# Reading a nanobody interface through its substitutions

The target is a DUF736 domain-containing protein from Alphaproteobacteria: MSSKLASLTKNDKDIFVGTLATMAVRTRISIVPNAKAHGDQPDYRIFANGDYEIGAAWKKMSETTGNEYLSVKMAAPELGAMAIYANVIALDQIGEDNVTHLMLWSAREPQASASQMAA

The starting binder is a nanobody of 119 residues: QLQLVESGGGLVQPGGSLRLSCEASGFTVSDHIMGWYRQAPGKQRELVAFIADTGDTYYADSVKGRFTISRDNAKNTVYLQMNSLRPEDTAIYYCAALISRGGDLLPYWGKGTPVTVSS

Modelled complex:
């Protein structure tokens, strides 16, 4: 199964803004560049309602397409007991007004995914 | 067994309309990001539209305003309503379940249904 968690707009300061929507929460979020000192620190920090930190993201490159994406981890009491892992991917020539990226979550569904990946 | 079966393709004059159907078996369409792709002869398969599990819809610029993706959860079916058809819409149309992995949307394909738009 797969789910859209947020529609995001990336601005010219490399900040992604939008609304995170799950069954439990609906809140404004921002994904803001992190001035990191060390290579294992996240590339971005994720805030709800302007200043409540709920997660982090790391720049990654798709091994299949070479496209850049963000690997996201979010954890907060309001999001439930377990961390949420998702990817932020760009919309290239497909989208809605002012939406440049989507935050997508996927469960590992062995039957459909195994068929596509067993090649 | 997981299957996606497209139907509703055919021959139509420019300016005409077609409604494509995609019946899924072995999984629930509302638990997934579902999409339509198309492939014209000699060209790469391209994403035309997708519908998120949330019901939000997204369209390629080339079809925006003319095509509408929708679903009927009771029938486990996804639709593509194609209006104001042009000769450049001629292609085999494929239904897909989309999985976000490693920054990509990875399709599980249906068999395809051909659409020909010619005067």
């Amino acid at each position: 199964m797969s789910s859209k968690l947020a529609s995001l707009t990336k601005n010219d300061k490399d900040i992604f803004v939008g609304t995170l929507a799950t069954m439990a929460v609906r809140t404004r979020i921002s994904i803001v560049p992190n001035a990191k000192a060390h290579g294992d620190q996240p590339d971005y920090r994720i805030f709800a309602n302007g200043d409540y930190e709920i997660g982090a993201a790391w720049k990654k490159m798709s091994e299949t397409t070479g496209n850049e994406y963000l690997s996201v981890k979010m954890a907060a009491p309001e999001l439930g007991a377990m961390a949420i892992y998702a990817n932020v991917i760009a919309l290239d020539q497909i989208g809605e007004d002012n939406v440049t990226h989507l935050m997508l979550w996927s469960a590992r569904e062995p039957q459909a995914s195994a068929s596509q990946m067993a090649a | 067994q997981l299957q996606l079966v497209e139907s509703g393709g055919g021959l139509v004059q420019p300016g005409g309309s077609l409604r494509l159907s995609c019946e899924a078996s072995g999984f629930t369409v509302s638990d997934h990001i579902m999409g339509w792709y198309r492939q014209a002869p000699g060209k790469q398969r391209e994403l035309v539209a997708f519908i998120a599990d949330t019901g939000d819809t997204y369209y390629a610029d080339s079809v925006k305003g003319r095509f509408t993706i929708s679903r009927d959860n009771a029938k486990n079916t996804v639709y593509l309503q194609m209006n104001s058809l042009r000769p450049e819409d001629t292609a085999i149309y494929y239904c897909a379940a989309l999985i976000s992995r490693g920054g990509d949307l990875l399709p599980y394909w249906g068999k395809g249904t051909p659409v020909t738009v010619s005067s």

The site combines the target's N-terminal segment, M1 to S7, with a hydrophobic surface that includes its I89, L91, I94, L102 and L104. The nanobody's first two binding loops, CDR1 and CDR2, meet the N-terminal segment. All three loops touch the hydrophobic surface, and CDR3 also reaches target S62 and T65. Numbering runs sequentially along each chain and follows no antibody scheme.

All structures and binding effects here are computed predictions, so experiments might show something different. Each mutant is built on the best design so far, called the reference, and compared with it.

## D56W

Consider the D56W mutant: does binding to the target drop? Yes, predicted binding drops sharply.

In the starting binder, D56 of CDR2 lies against target K4 and forms a salt bridge with it. Tryptophan removes the negative charge and adds a bulky ring, and the mutant cannot be placed reliably on the target. Either change could be responsible. The starting design remains the reference.

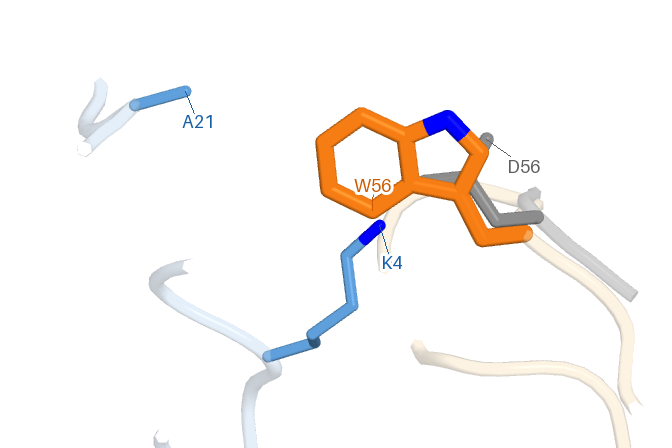
D56W is laid onto the earlier design's pose, with the old side chain in gray, the new one in orange, and target K4 and A21 in blue. The close-ups each come from a single predicted structure, whose polar contacts are dashed; the text goes by what most predictions agree on, which may be fewer bonds.

## S100V

How does S100V alter the way the binder recognises the target? Recognition is predicted to improve.

S100 of CDR3 rests against target L104 and makes a backbone hydrogen bond to target S106. Valine keeps both and also packs against S106, while the backbone of binder G102 gains a hydrogen bond to target N87. A small, branched hydrocarbon probably suits this partly nonpolar surface better than a hydroxyl does. S100V is carried forward.

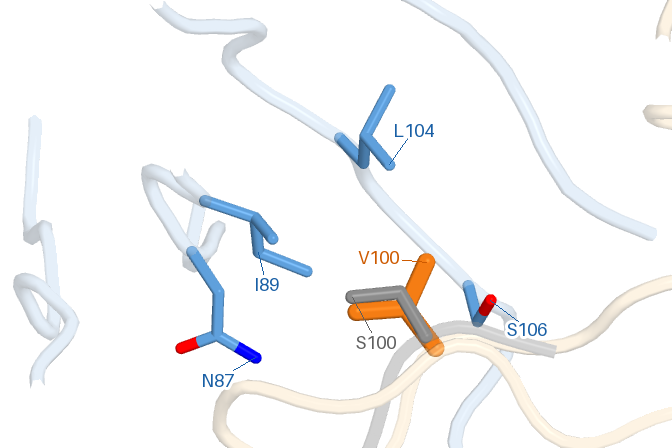
S100V is shown with target N87, I89, L104 and S106.

## I33P and Y59W

Can you tell whether I33P with Y59W improves affinity? It does not: predicted affinity falls steeply.

Binder I33, in CDR1, touches target S2 and L104 and hydrogen-bonds to S2 through its backbone. Binder Y59, in CDR2, pairs backbone to backbone with target G95. No dependable complex emerges for the mutant. Proline lacks an amide hydrogen and may disrupt the pairing with S2, but its effect cannot be separated from the tryptophan's. Neither is kept.

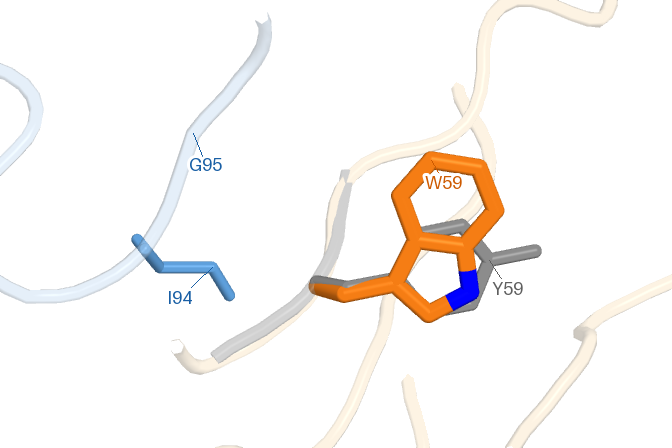
Y59W is laid onto the earlier pose beside target I94 and G95.

## Y59W and D104T

Is the nanobody a worse binder than the reference after Y59W and D104T? Yes, it is expected to bind far worse.

D104 of CDR3 hydrogen-bonds to target S62 and T65, whose hydroxyls are natural partners for a carboxylate. Neutral threonine may serve them poorly, or tryptophan may disturb the backbone bond from binder position 59 to target G95. The mutant's placement is too uncertain to decide, and the reference stands.

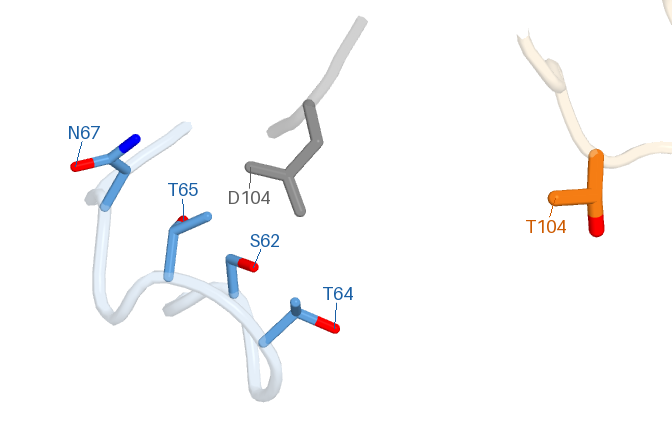
D104T is laid onto the earlier pose near target S62, T64, T65 and N67.

## D56S and V100P

True or false: the mutant with D56S and V100P binds about as well as the reference? False; its modelled binding is much weaker.

The nanobody adopts a different pose. Binder S56 bonds to the backbone of target K4 in place of the salt bridge. Binder P100 only grazes target S2, giving up valine's contacts with target L104 and S106. Lost charge and a constrained CDR3 backbone are both plausible causes. Both substitutions are dropped.

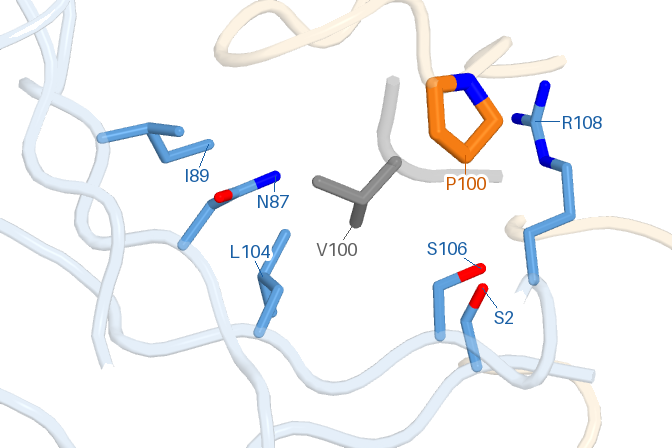
V100P is shown with target S2, N87, I89, L104, S106 and R108.

## D56I

Judge the D56I mutant: does binding drop? Yes, the predicted drop is large.

Isoleucine cannot form the aspartate's salt bridge with target K4, and no convincing pose results. Aromatic, small polar and aliphatic replacements of binder D56 all appear in much poorer mutants, although the serine came with another substitution. Their shared lack of charge is the simplest explanation. D56 stays.

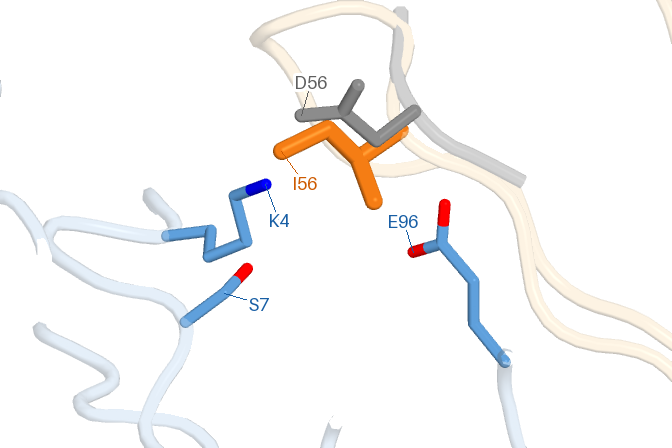
D56I is laid onto the earlier pose with target K4, S7 and E96.

## D53S

What does D53S do to recognition of the target? Computed recognition worsens greatly.

D53 of CDR2 sits against target S3 and hydrogen-bonds both to it and to the backbone of target K4. With serine, the binding arrangement becomes uncertain. Serine can also form hydrogen bonds, so the result suggests that the carboxylate's reach, geometry or charge matters. The reference is unchanged.

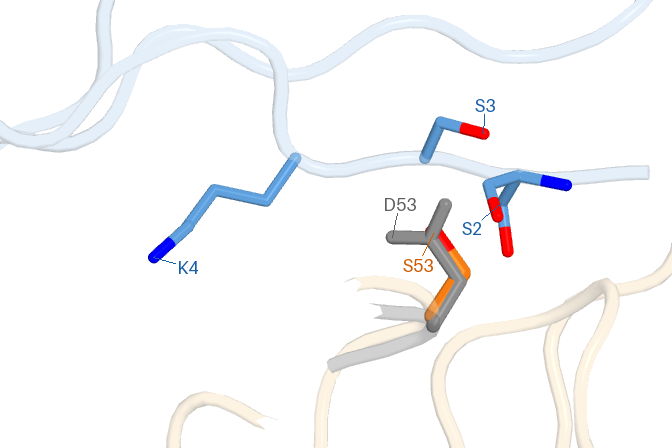
D53S is laid onto the earlier pose beside target S2, S3 and K4.

## H32Y

Would you say that H32Y improves affinity for the target? Yes, predicted affinity improves.

Histidine and tyrosine at this CDR1 position both lie against target M1, and the larger ring may offer methionine a better surface. Elsewhere, binder Y58 trades contact with target G95 for target K4, binder K64 bonds to the backbone of G95, and the backbone of binder G103 bonds to target N87. The benefit may therefore be spread across the interface. H32Y joins S100V in the reference.

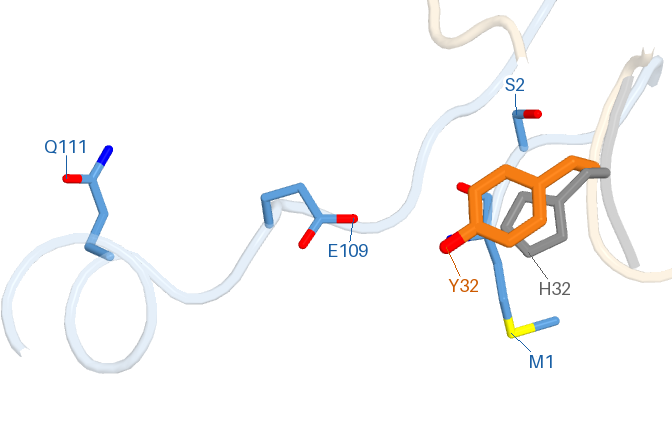
H32Y is shown with target M1, S2, E109 and Q111.

## D53N and G103S

Do D53N and G103S leave a worse binder than the reference? Yes, a far worse one by prediction.

Asparagine is close in size to binder D53, but presents a neutral amide to target S3 and the K4 backbone. In CDR3, serine adds a side chain to G103, whose backbone bonds to target N87, and may restrict the loop. The mutant has no trustworthy pose to show which matters more, and neither is retained.

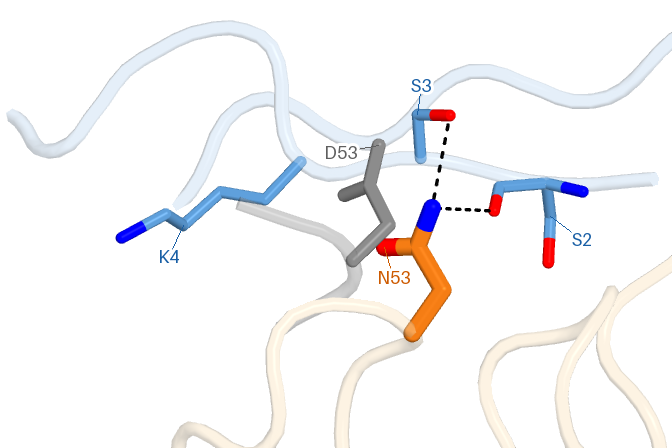
D53N is shown with target S2, S3 and K4.

## F50L and A52D

Suppose we claim that F50L with A52D leaves binding about equal to the reference: true or false? False; the mutant is predicted to bind better.

Both positions are in CDR2. Binder A52 simply touches target K4, whereas D52 adds a salt bridge to it. Binder F50 lies against target L91 and L102, while the smaller L50 meets target I94. Meanwhile, binder Y58 loses its contacts with K4, and binder K64 its bond to target G95.

More negative charge beside the lysine is an appealing explanation, but neither substitution is tested alone. Both enter the reference.

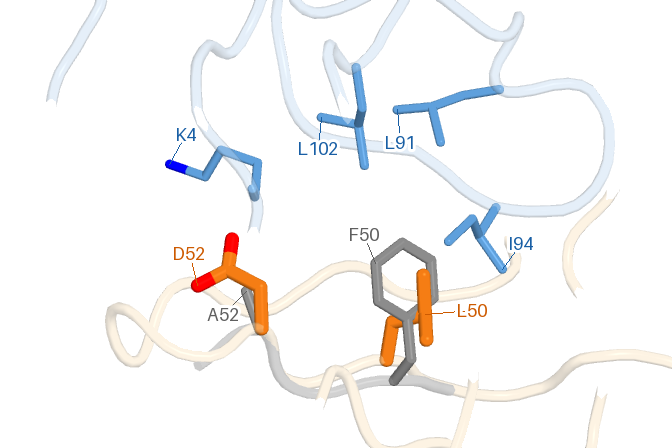
F50L and A52D are shown with target K4, L91, I94 and L102.

## D53N and G103P

Weigh up D53N with G103P: does binding drop? Yes, it drops heavily in the prediction.

Binder N53 leaves target S3 and K4 for S2 and the backbone of M1. Binder P103 meets target S62 and Y69 instead of bonding to N87. As the nanobody shifts, its L50 and Y58 find new contacts, but its D31 loses hold of target M1 and S2, and its Y32 no longer bonds to M1. Disturbed pairing along the target's N-terminus probably outweighs the gains. The reference stands.

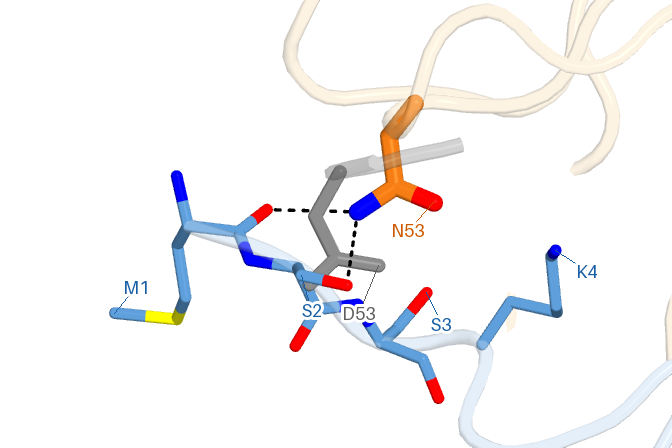
D53N is shown with target M1, S2, S3 and K4.

## D53G and Y58G

How do D53G and Y58G change recognition? It is predicted to become far worse.

Y58 of CDR2 hydrogen-bonds to target S7 and spreads its ring against target L91, I94, E96 and L102. The glycines remove that side chain along with the carboxylate facing target S3, and may also loosen the loop. No reliable complex is found, and both substitutions are set aside.

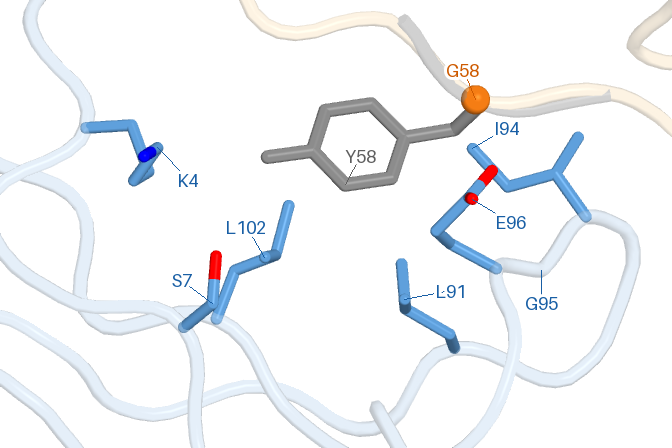
Y58G is laid onto the earlier pose among target K4, S7, L91, I94, G95, E96 and L102.

## Y58D

Could you tell me whether Y58D improves affinity? No, computed affinity falls a long way.

Binder D58 still bonds to target S7 and even forms a salt bridge with target K4. But the ring's packing is gone, the pose moves, and binder D31 and Y32 lose contacts at the target's N-terminus. A salt bridge apparently cannot make up for uncovering this hydrophobic patch. Y58 stays.

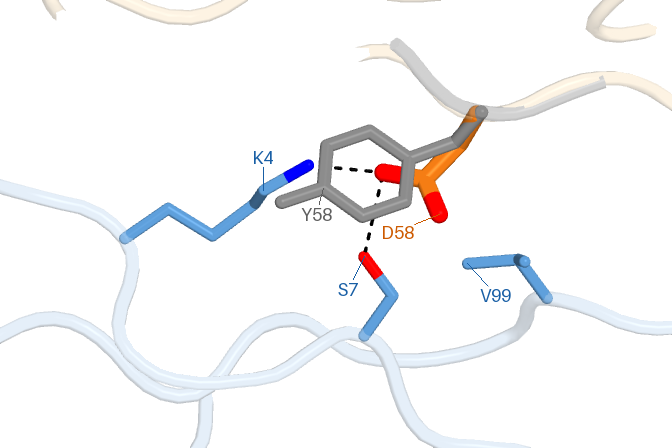
Y58D is shown with target K4, S7 and V99, with the old binder laid onto the new pose.

## V100Y

Is the binder worse after V100Y? Yes, it is modelled to bind worse.

In the reference, binder V100 touches target N87, L104 and W105 and bonds through its backbone to S106. Tyrosine reaches further, to target S2 and I89, and hydrogen-bonds to N87 and the backbone of L104 and W105. Yet the S106 bond disappears, and the shifted binder loses CDR1 contacts with target M1 and S2. The large ring seems to fit only by displacing the nanobody, so valine remains.

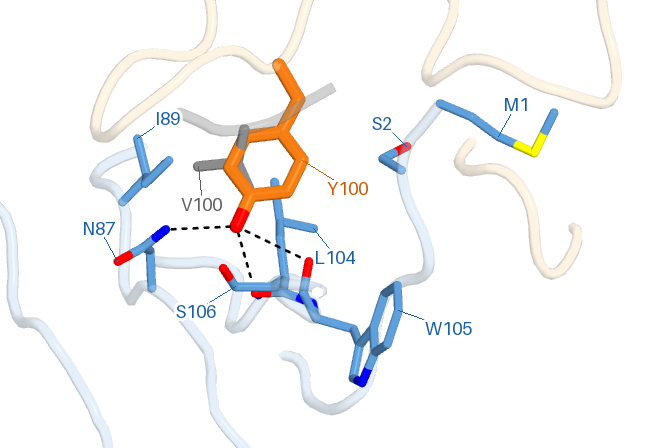
V100Y is shown with target M1, S2, N87, I89, L104, W105 and S106.

## T54I

True or false: the T54I mutant and the reference bind about equally? True, their predicted binding is about the same.

T54 of CDR2 only brushes target K4, while isoleucine settles against it. That extra contact brings no clear benefit, perhaps because binder D52 and D56 already engage the lysine. The reference keeps threonine.

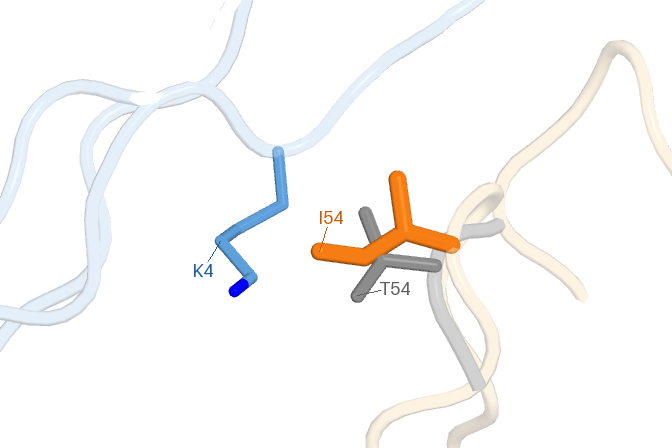
T54I is shown beside target K4.

## L98F

Assess the L98F mutant: does binding drop? Yes, it is expected to drop severely.

This CDR3 position keeps its backbone bond to target S2, and the new ring reaches target I89 and L104. The nanobody shifts, bringing its framework residues Y37, Q44 and R45 to target T64 and T65, while its L47, L50 and Y58 all lose target I94. The added bulk probably levers the binder off that hydrophobic contact. L98 stays.

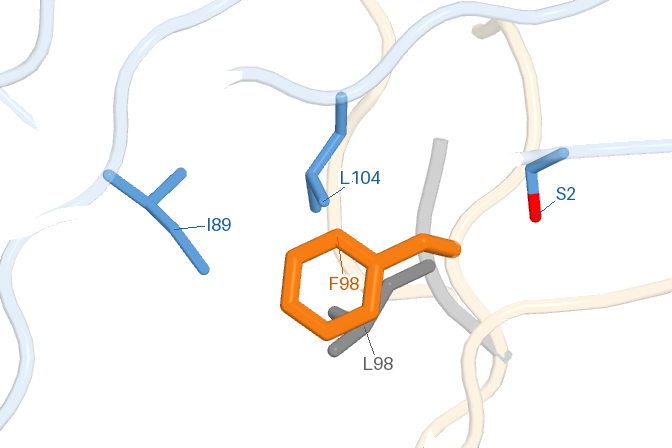
L98F is shown with target S2, I89 and L104, with the old binder laid onto the new pose.

## V100I and D104Y

How does recognition respond to V100I with D104Y? Predicted recognition worsens.

Binder I100 behaves much like valine, keeping target N87, L104 and the backbone bond to S106, though it packs against S106 in place of W105. Binder Y104 leans on target T64 and T65 but lacks aspartate's hydrogen bonds to S62 and T65. Those lost bonds are a plausible cause, although isoleucine may contribute. Neither is kept.

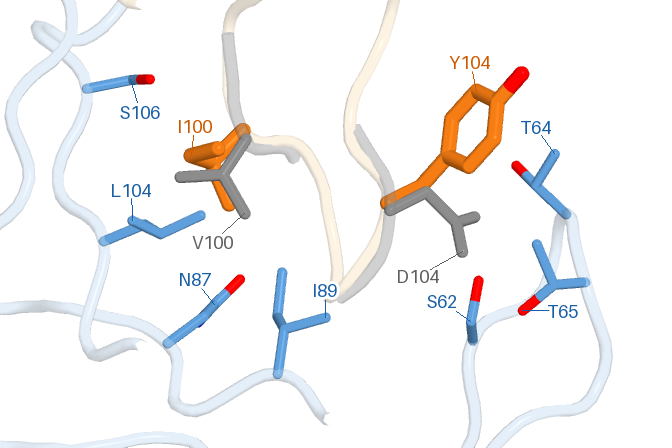
V100I and D104Y are shown with target S62, T64, T65, N87, I89, L104 and S106.

## The resulting design

The best design overall carries H32Y, F50L, A52D and S100V, and is predicted to bind far better than the start, with a confidently modelled interface.

Its sequence is: QLQLVESGGGLVQPGGSLRLSCEASGFTVSDYIMGWYRQAPGKQRELVALIDDTGDTYYADSVKGRFTISRDNAKNTVYLQMNSLRPEDTAIYYCAALIVRGGDLLPYWGKGTPVTVSS

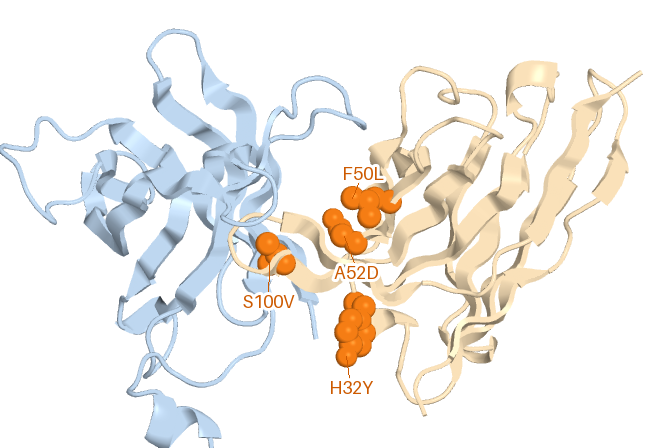
The whole final complex shows the target in pale blue and the binder in pale orange, with side chains that differ from the start as orange spheres.

## What this target wants from a binder

The predictions favor an acidic CDR2 facing the target's N-terminal strand. Binder D53 hydrogen-bonds to target S3 and the K4 backbone, while binder D56 and D52 pair with the lysine's charge, though D52 is supported only together with L50. In CDR1, they favor tyrosine at position 32 against target M1, with the backbones of D31 and I33 bonded to target S2.

On the hydrophobic surface, they favor keeping the aromatic ring of binder Y58 over target L91, I94 and L102, with binder L47 and L50 also covering I94. CDR3 does best with modest nonpolar side chains, valine at 100 and leucine at 98. Binder D104 appears well matched to target S62 and T65, although it is never changed alone.

The changes to avoid are neutral replacements at binder positions 53 and 56, loss of the ring at 58, and large aromatics at 98 or 100. Prolines at 33, 100 or 103, serine at 103 and tryptophan at 59 are also suspect, with evidence only from paired substitutions. In these predictions, new local contacts do not pay when the nanobody also slips away from the target's N-terminus or its I94.